# Substitutions in an antibody Fv against ribonuclease VapC

The target is ribonuclease VapC from Actinomycetes: MEHRADARGHARGPAVIYLDTSAAYKLLSREPEVSEVEALFAEGTELLSSRLLEVELQATVLRRGGALEDVAAILRRVELDAVDDEIIDHALSLQAGLRAMDALHLSTALLYGTDVSAIATYDRELALAAERHGLAIHR

The starting Fv, with each chain numbered sequentially: VH: QVQLVQSGAEVKKPGASVKVSCKAFGYTLRLFRFHWVRQAPGQGLEWVGWIYRYRNGTNYAQKFQGRVTMTRDTSISTAYMELSRLRSDDTAVYYCARLIQNPRSEDIWGQGTMVTVSS VL: DIQMTQSPSSVSASVGDRVTIACRASESINAYLNWYQQRPGKAPQLLIYAASDLQSGVPSRFSGSGSGTDFTLTINSLQPEDFATYYCQQHYNQTATFGGGTKLEIK

All structures and outcomes here are computed predictions, with no experimental confirmation.

Trial 1. How does heavy-chain Arg55Leu change affinity for the target? Prediction: It probably lowers it. This CDR-H2 substitution trades a positive charge for a hydrophobic side chain. Neither design is placed reliably on the target, so contacts cannot explain the decline. The starting design remains the incumbent.

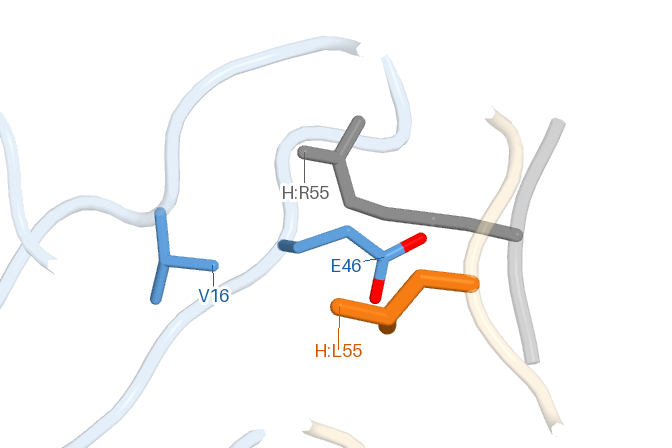
Heavy-chain Arg55Leu, with the old binder laid onto the new pose, the old side chain gray, the new one orange, and target Val16 and Glu46 blue. In every panel, a dashed line is a polar contact in that particular model; some don't hold up in repeat predictions, and the text doesn't count them.

Trial 2. Is the variant with heavy-chain Gly26Gln/Arg33Gln and light-chain Gln94Glu a weaker or stronger partner? Prediction: Weaker, it appears. CDR-H1 loses a flexible glycine and a positive charge, while CDR-L3 gains an acid. The binding mode stays uncertain, and no single substitution can be blamed.

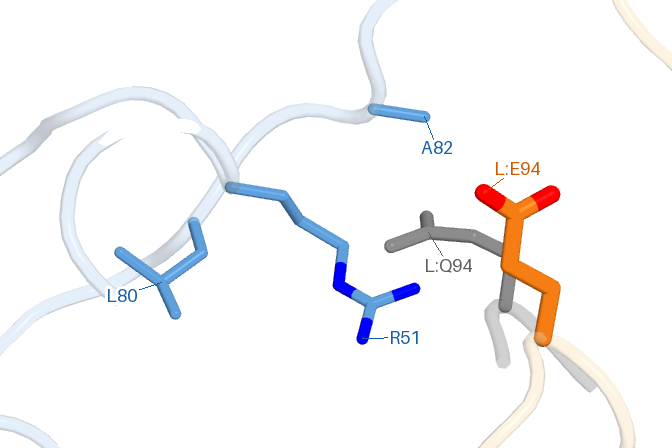
Light-chain Gln94Glu with target Arg51, Leu80 and Ala82.

Trial 3. Is heavy-chain Leu29Arg/Arg98Ala/Arg104Tyr enhancing, neutral or detrimental? Prediction: Detrimental. An arginine enters CDR-H1 as two leave CDR-H3, but there is no dependable interface from which to read a cause.

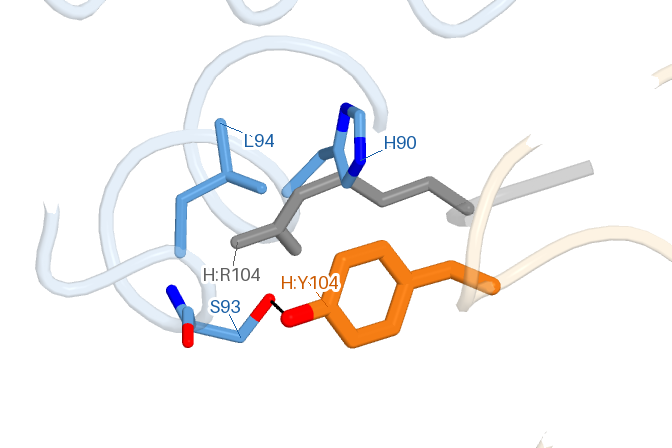
Heavy-chain Arg104Tyr with target His90, Ser93 and Leu94, the old binder laid onto the new pose.

Trial 4. Would discarding heavy-chain Arg55Lys mean missing a better binder? Prediction: No, modelled binding declines. Lysine keeps the charge yet loses ground as leucine does, suggesting that arginine's flat, hydrogen-bonding guanidinium group matters. The placement is too uncertain to confirm this.

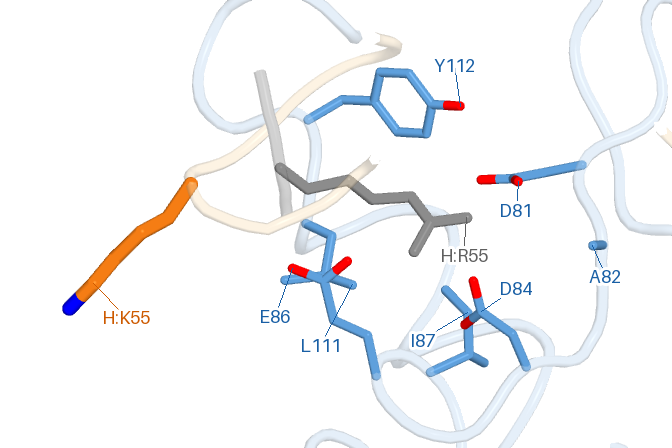
Heavy-chain Arg55Lys with target Asp81, Asp84, Glu86 and Tyr112.

Trial 5. Does heavy-chain Gly26Leu/Thr28Leu with light-chain Tyr32Ile improve affinity? Prediction: No, expected affinity drops. These aliphatic side chains in CDR-H1 and CDR-L1 leave the binding mode unresolved, and their effects cannot be separated.

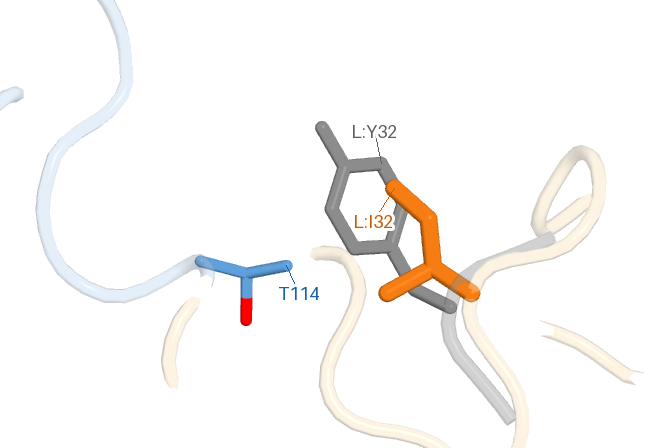
Light-chain Tyr32Ile with target Thr114, the old binder laid onto the new pose.

Trial 6. Does light-chain Ala50Trp make a better, worse or equivalent binder? Prediction: A far better one. The Fv now settles into a defined position, with the CDR-L2 tryptophan against target Ala72 and Arg76. Its broad indole ring plausibly supplies an anchor that alanine's methyl group cannot. This variant becomes the incumbent.

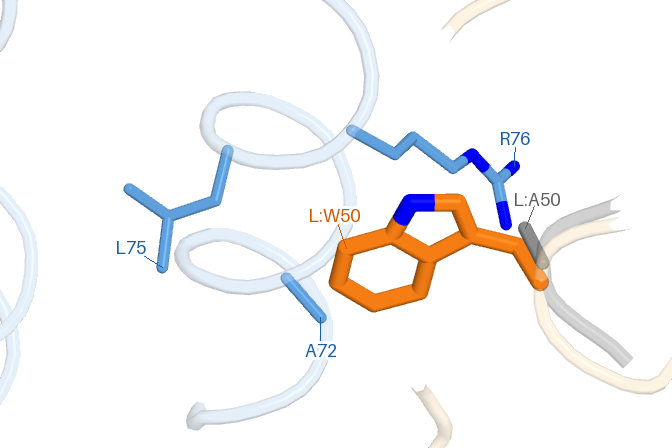
Light-chain Ala50Trp with target Ala72, Leu75 and Arg76.

Trial 7. How does heavy-chain Asn102Arg change affinity? Prediction: It probably lowers it. The CDR-H3 asparagine rests against target Arg77 and hydrogen-bonds to Glu79. Arginine touches target Glu46, Arg77, Val78 and Glu79, forming salt bridges with both acids. These contacts look favorable and do not explain the loss, though the larger cation may fit poorly beside target Arg77.

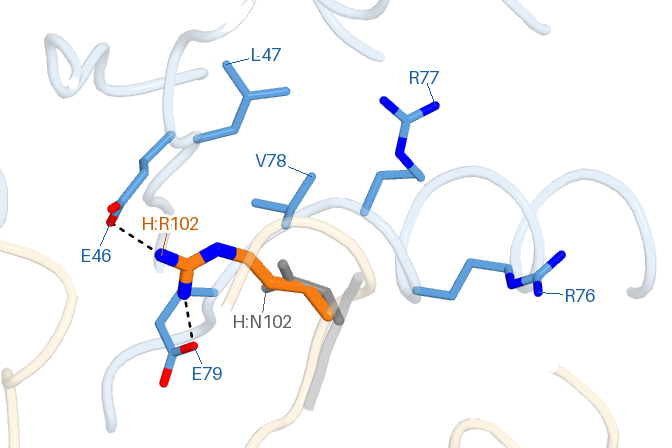
Heavy-chain Asn102Arg with target Glu46, Arg77, Val78 and Glu79.

Trial 8. Is the light-chain Ala31Trp variant a weaker or stronger partner? Prediction: Much weaker, it appears. The CDR-L1 alanine has no consistent contact with the target, yet tryptophan leaves the whole Fv without a reliable placement. The bulk may be hard to accommodate in this particular incumbent, but the contacts do not show why.

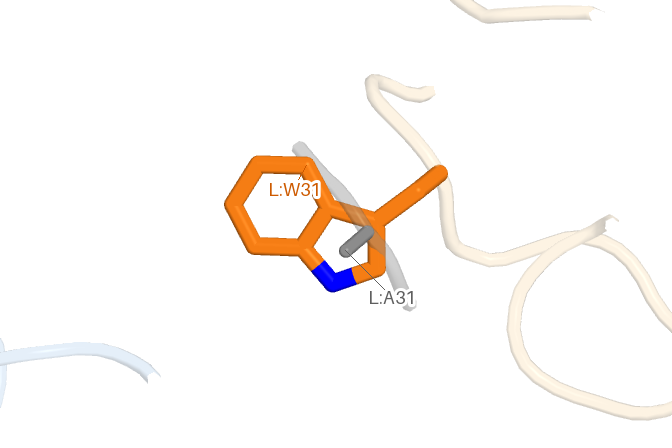
Light-chain Ala31Trp, with no target residue close enough to be drawn.

Trial 9. Is heavy-chain Tyr27Arg enhancing, neutral or detrimental? Prediction: Strongly detrimental. The CDR-H1 tyrosine lies against target His3, Arg12, Gly13 and Pro14, and with arginine the binding mode becomes uncertain. Losing the ring or bringing positive charge near target Arg12 could be responsible.

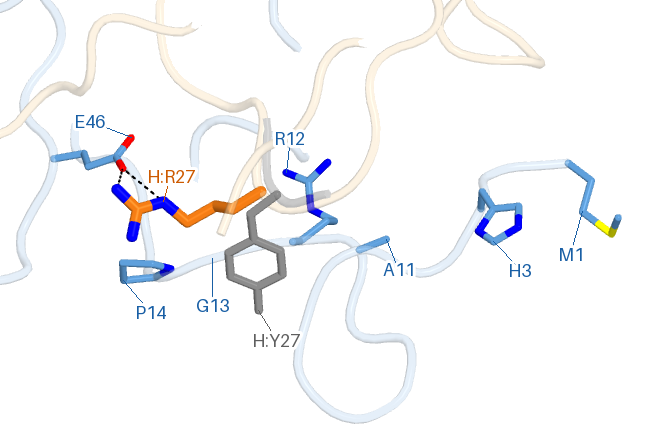
Heavy-chain Tyr27Arg with target His3, Arg12, Gly13 and Pro14.

Trial 10. Would passing over heavy-chain Tyr27Ser mean missing a better binder? Prediction: No, computed binding declines sharply. Serine keeps a hydroxyl but lacks the ring that meets target Arg12 and Pro14, and the defined placement is again lost. Since a neutral replacement also fares badly, the missing ring is a likelier common cause than repulsion.

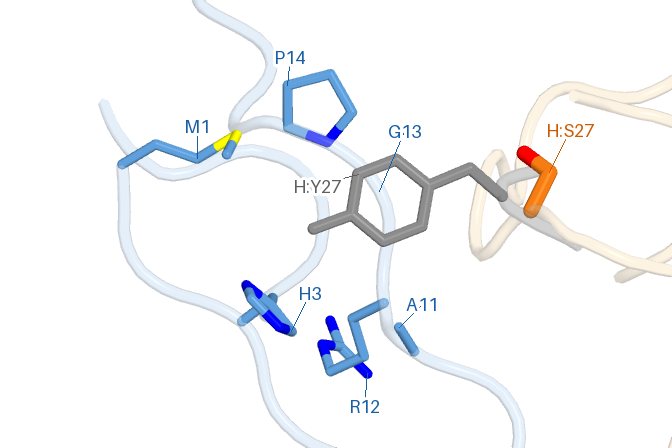
Heavy-chain Tyr27Ser with target His3, Arg12, Gly13 and Pro14, the variant laid onto the earlier design's pose.

Trial 11. Does heavy-chain Leu31Ile/Gly57Tyr/Ser105Lys improve affinity? Prediction: No, expected affinity drops steeply. In the incumbent's heavy chain, Leu31 makes no lasting target contact, Gly57 grazes target Glu86, and Ser105 hydrogen-bonds to target Glu79. The variant has no trustworthy interface. Crowding or loss of that hydrogen bond may contribute, but no substitution is tested alone.

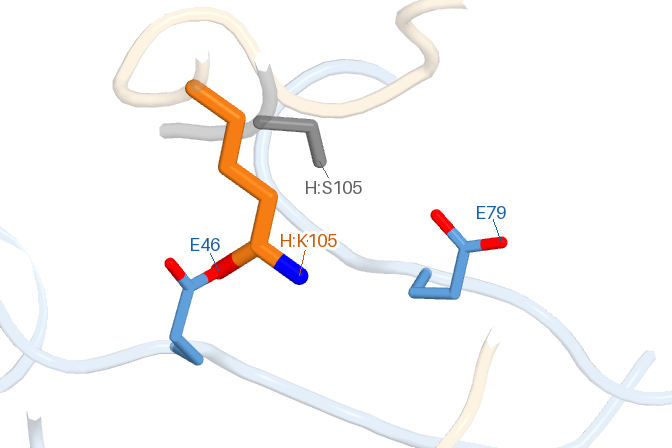
Heavy-chain Ser105Lys with target Glu46 and Glu79.

Trial 12. Does heavy-chain Arg55Ile make a better, worse or equivalent binder? Prediction: A far worse one. Arginine forms salt bridges with target Asp81, Asp84 and Glu86, lies against Ile87, Leu111 and Tyr112, and hydrogen-bonds to that tyrosine. With isoleucine, the Fv has no settled position. Taken with the earlier leucine and lysine results, this suggests that the acidic cluster favors guanidinium in particular.

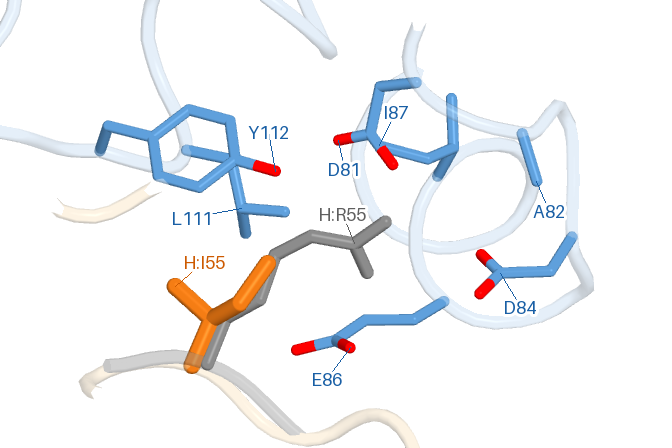
Heavy-chain Arg55Ile with target Asp81, Asp84, Glu86 and Tyr112.

Trial 13. How does heavy-chain Pro103Asp change affinity? Prediction: It probably raises it. The CDR-H3 proline only rests against target Arg77. Aspartate instead engages target Arg76 through packing, a salt bridge and a hydrogen bond between backbones. The gain may reflect both the complementary charge and release from proline's backbone constraints. Elsewhere, heavy-chain Leu31 gains packing with target Val16, heavy-chain Arg33 a salt bridge to target Glu79, and heavy-chain Asn56 a hydrogen bond to target Glu86. The substitution joins light-chain Ala50Trp in the incumbent.

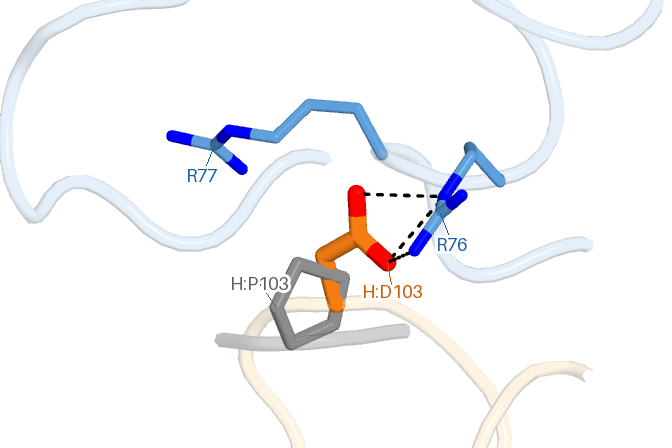
Heavy-chain Pro103Asp with target Arg76 and Arg77.

Trial 14. Is the variant with heavy-chain Thr28Ile/Tyr54Ala and light-chain Tyr32Arg a weaker or stronger partner? Prediction: Stronger, it appears. Heavy-chain residue 28 exchanges a glancing contact with target His10 for a backbone-to-backbone hydrogen bond with target Gly13. Heavy-chain residue 54 still meets target Tyr112 despite shrinking. Light-chain residue 32, which only brushes target Glu54 and Leu75 as tyrosine, forms a salt bridge with Glu54 as arginine. Heavy-chain Leu29 and Arg30 also gain contacts with target Glu46, and the latter with target Ala15. The new charge pair and a closer CDR-H1 fit may both help, though credit cannot be divided. All three substitutions enter the incumbent.

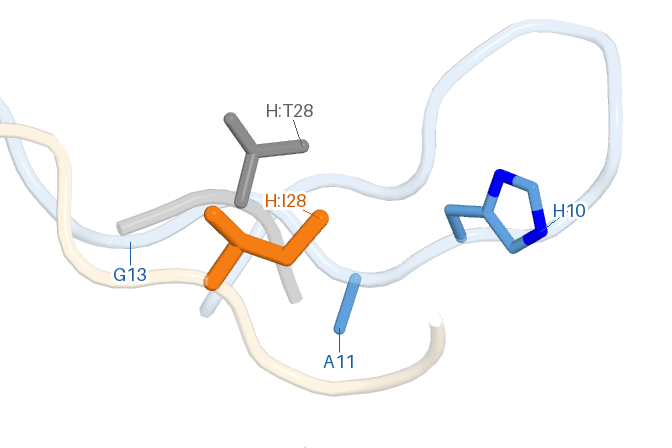
Heavy-chain Thr28Ile with target His10, Ala11 and Gly13.

Trial 15. On this incumbent, is light-chain Ala31Trp enhancing, neutral or detrimental? Prediction: About neutral. Where alanine has no stable contact, tryptophan reaches target Glu69 and Ala72. However, heavy-chain Leu31 loses its backbone hydrogen bond to target Glu46, perhaps offsetting the gain. The contrast with trial 8 shows how much an effect can depend on the surrounding design. The incumbent keeps alanine.

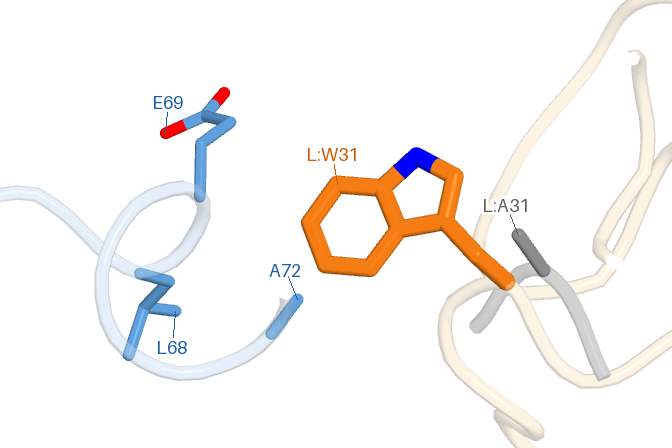
Light-chain Ala31Trp with target Leu68, Glu69 and Ala72.

Trial 16. Would leaving heavy-chain Asn102Arg out of this incumbent mean missing a better binder? Prediction: No, modelled binding declines again. Asparagine touches target Val78 and hydrogen-bonds to Glu79. Arginine forms salt bridges with target Glu46 and Glu79 but sits near the like charge of target Arg77. Meanwhile, heavy-chain Arg30 loses its hydrogen bond to the target Pro14 backbone and its packing with target Ala15, and heavy-chain Leu31 loses its backbone bond to target Glu46. Repulsion and disturbance of CDR-H1 plausibly outweigh the new salt bridges, and asparagine stays.

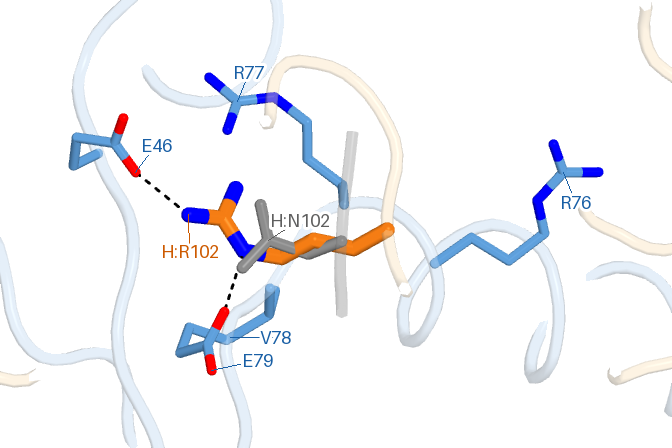
Heavy-chain Asn102Arg with target Glu46, Arg76, Arg77, Val78 and Glu79.

The best design is that of trial 14, carrying heavy-chain Thr28Ile/Tyr54Ala/Pro103Asp and light-chain Tyr32Arg/Ala50Trp. It has a confidently modelled interface and is predicted to bind far better than the start.

Its sequence is: VH: QVQLVQSGAEVKKPGASVKVSCKAFGYILRLFRFHWVRQAPGQGLEWVGWIYRARNGTNYAQKFQGRVTMTRDTSISTAYMELSRLRSDDTAVYYCARLIQNDRSEDIWGQGTMVTVSS VL: DIQMTQSPSSVSASVGDRVTIACRASESINARLNWYQQRPGKAPQLLIYWASDLQSGVPSRFSGSGSGTDFTLTINSLQPEDFATYYCQQHYNQTATFGGGTKLEIK

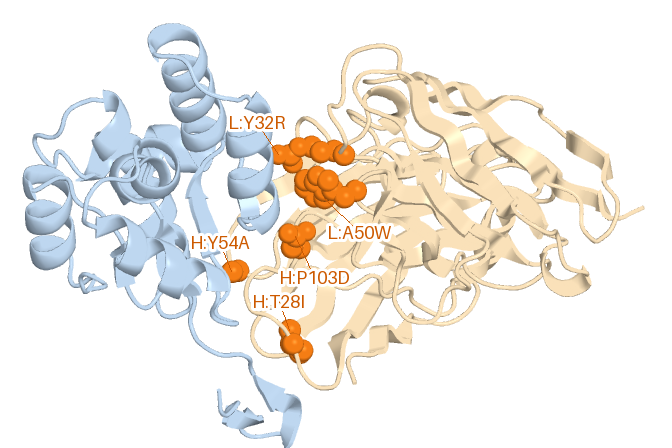
The final complex, with the target pale blue, the binder pale orange, and side chains that differ from the start as orange spheres.

Against this target, the predictions favor surrounding target Arg76 with a large aromatic at light-chain 50 and an acid at heavy-chain 103, alongside the existing salt bridge from light-chain Asp53. They also favor arginines facing the target's acids, most clearly heavy-chain Arg55 at target Asp81, Asp84 and Glu86. Further pairs, none tested alone, join heavy-chain Arg33 to target Glu79, heavy-chain Arg30 and Arg53 to target Asp115, and light-chain Arg32 to target Glu54. CDR-H1 adds backbone hydrogen bonds and hydrophobic packing, with heavy-chain Leu31 against target Val16, Leu48 and Tyr112.

The predictions also favor keeping a compact, neutral hydrogen-bonding residue at heavy-chain 102 and tyrosine at heavy-chain 27, although that tyrosine is not among the final contacts. They argue against replacing heavy-chain Arg55, even with lysine, and show no benefit from tryptophan at light-chain 31. Arginine at heavy-chain 102, beside target Arg77, is predicted to weaken binding despite the salt bridges it adds.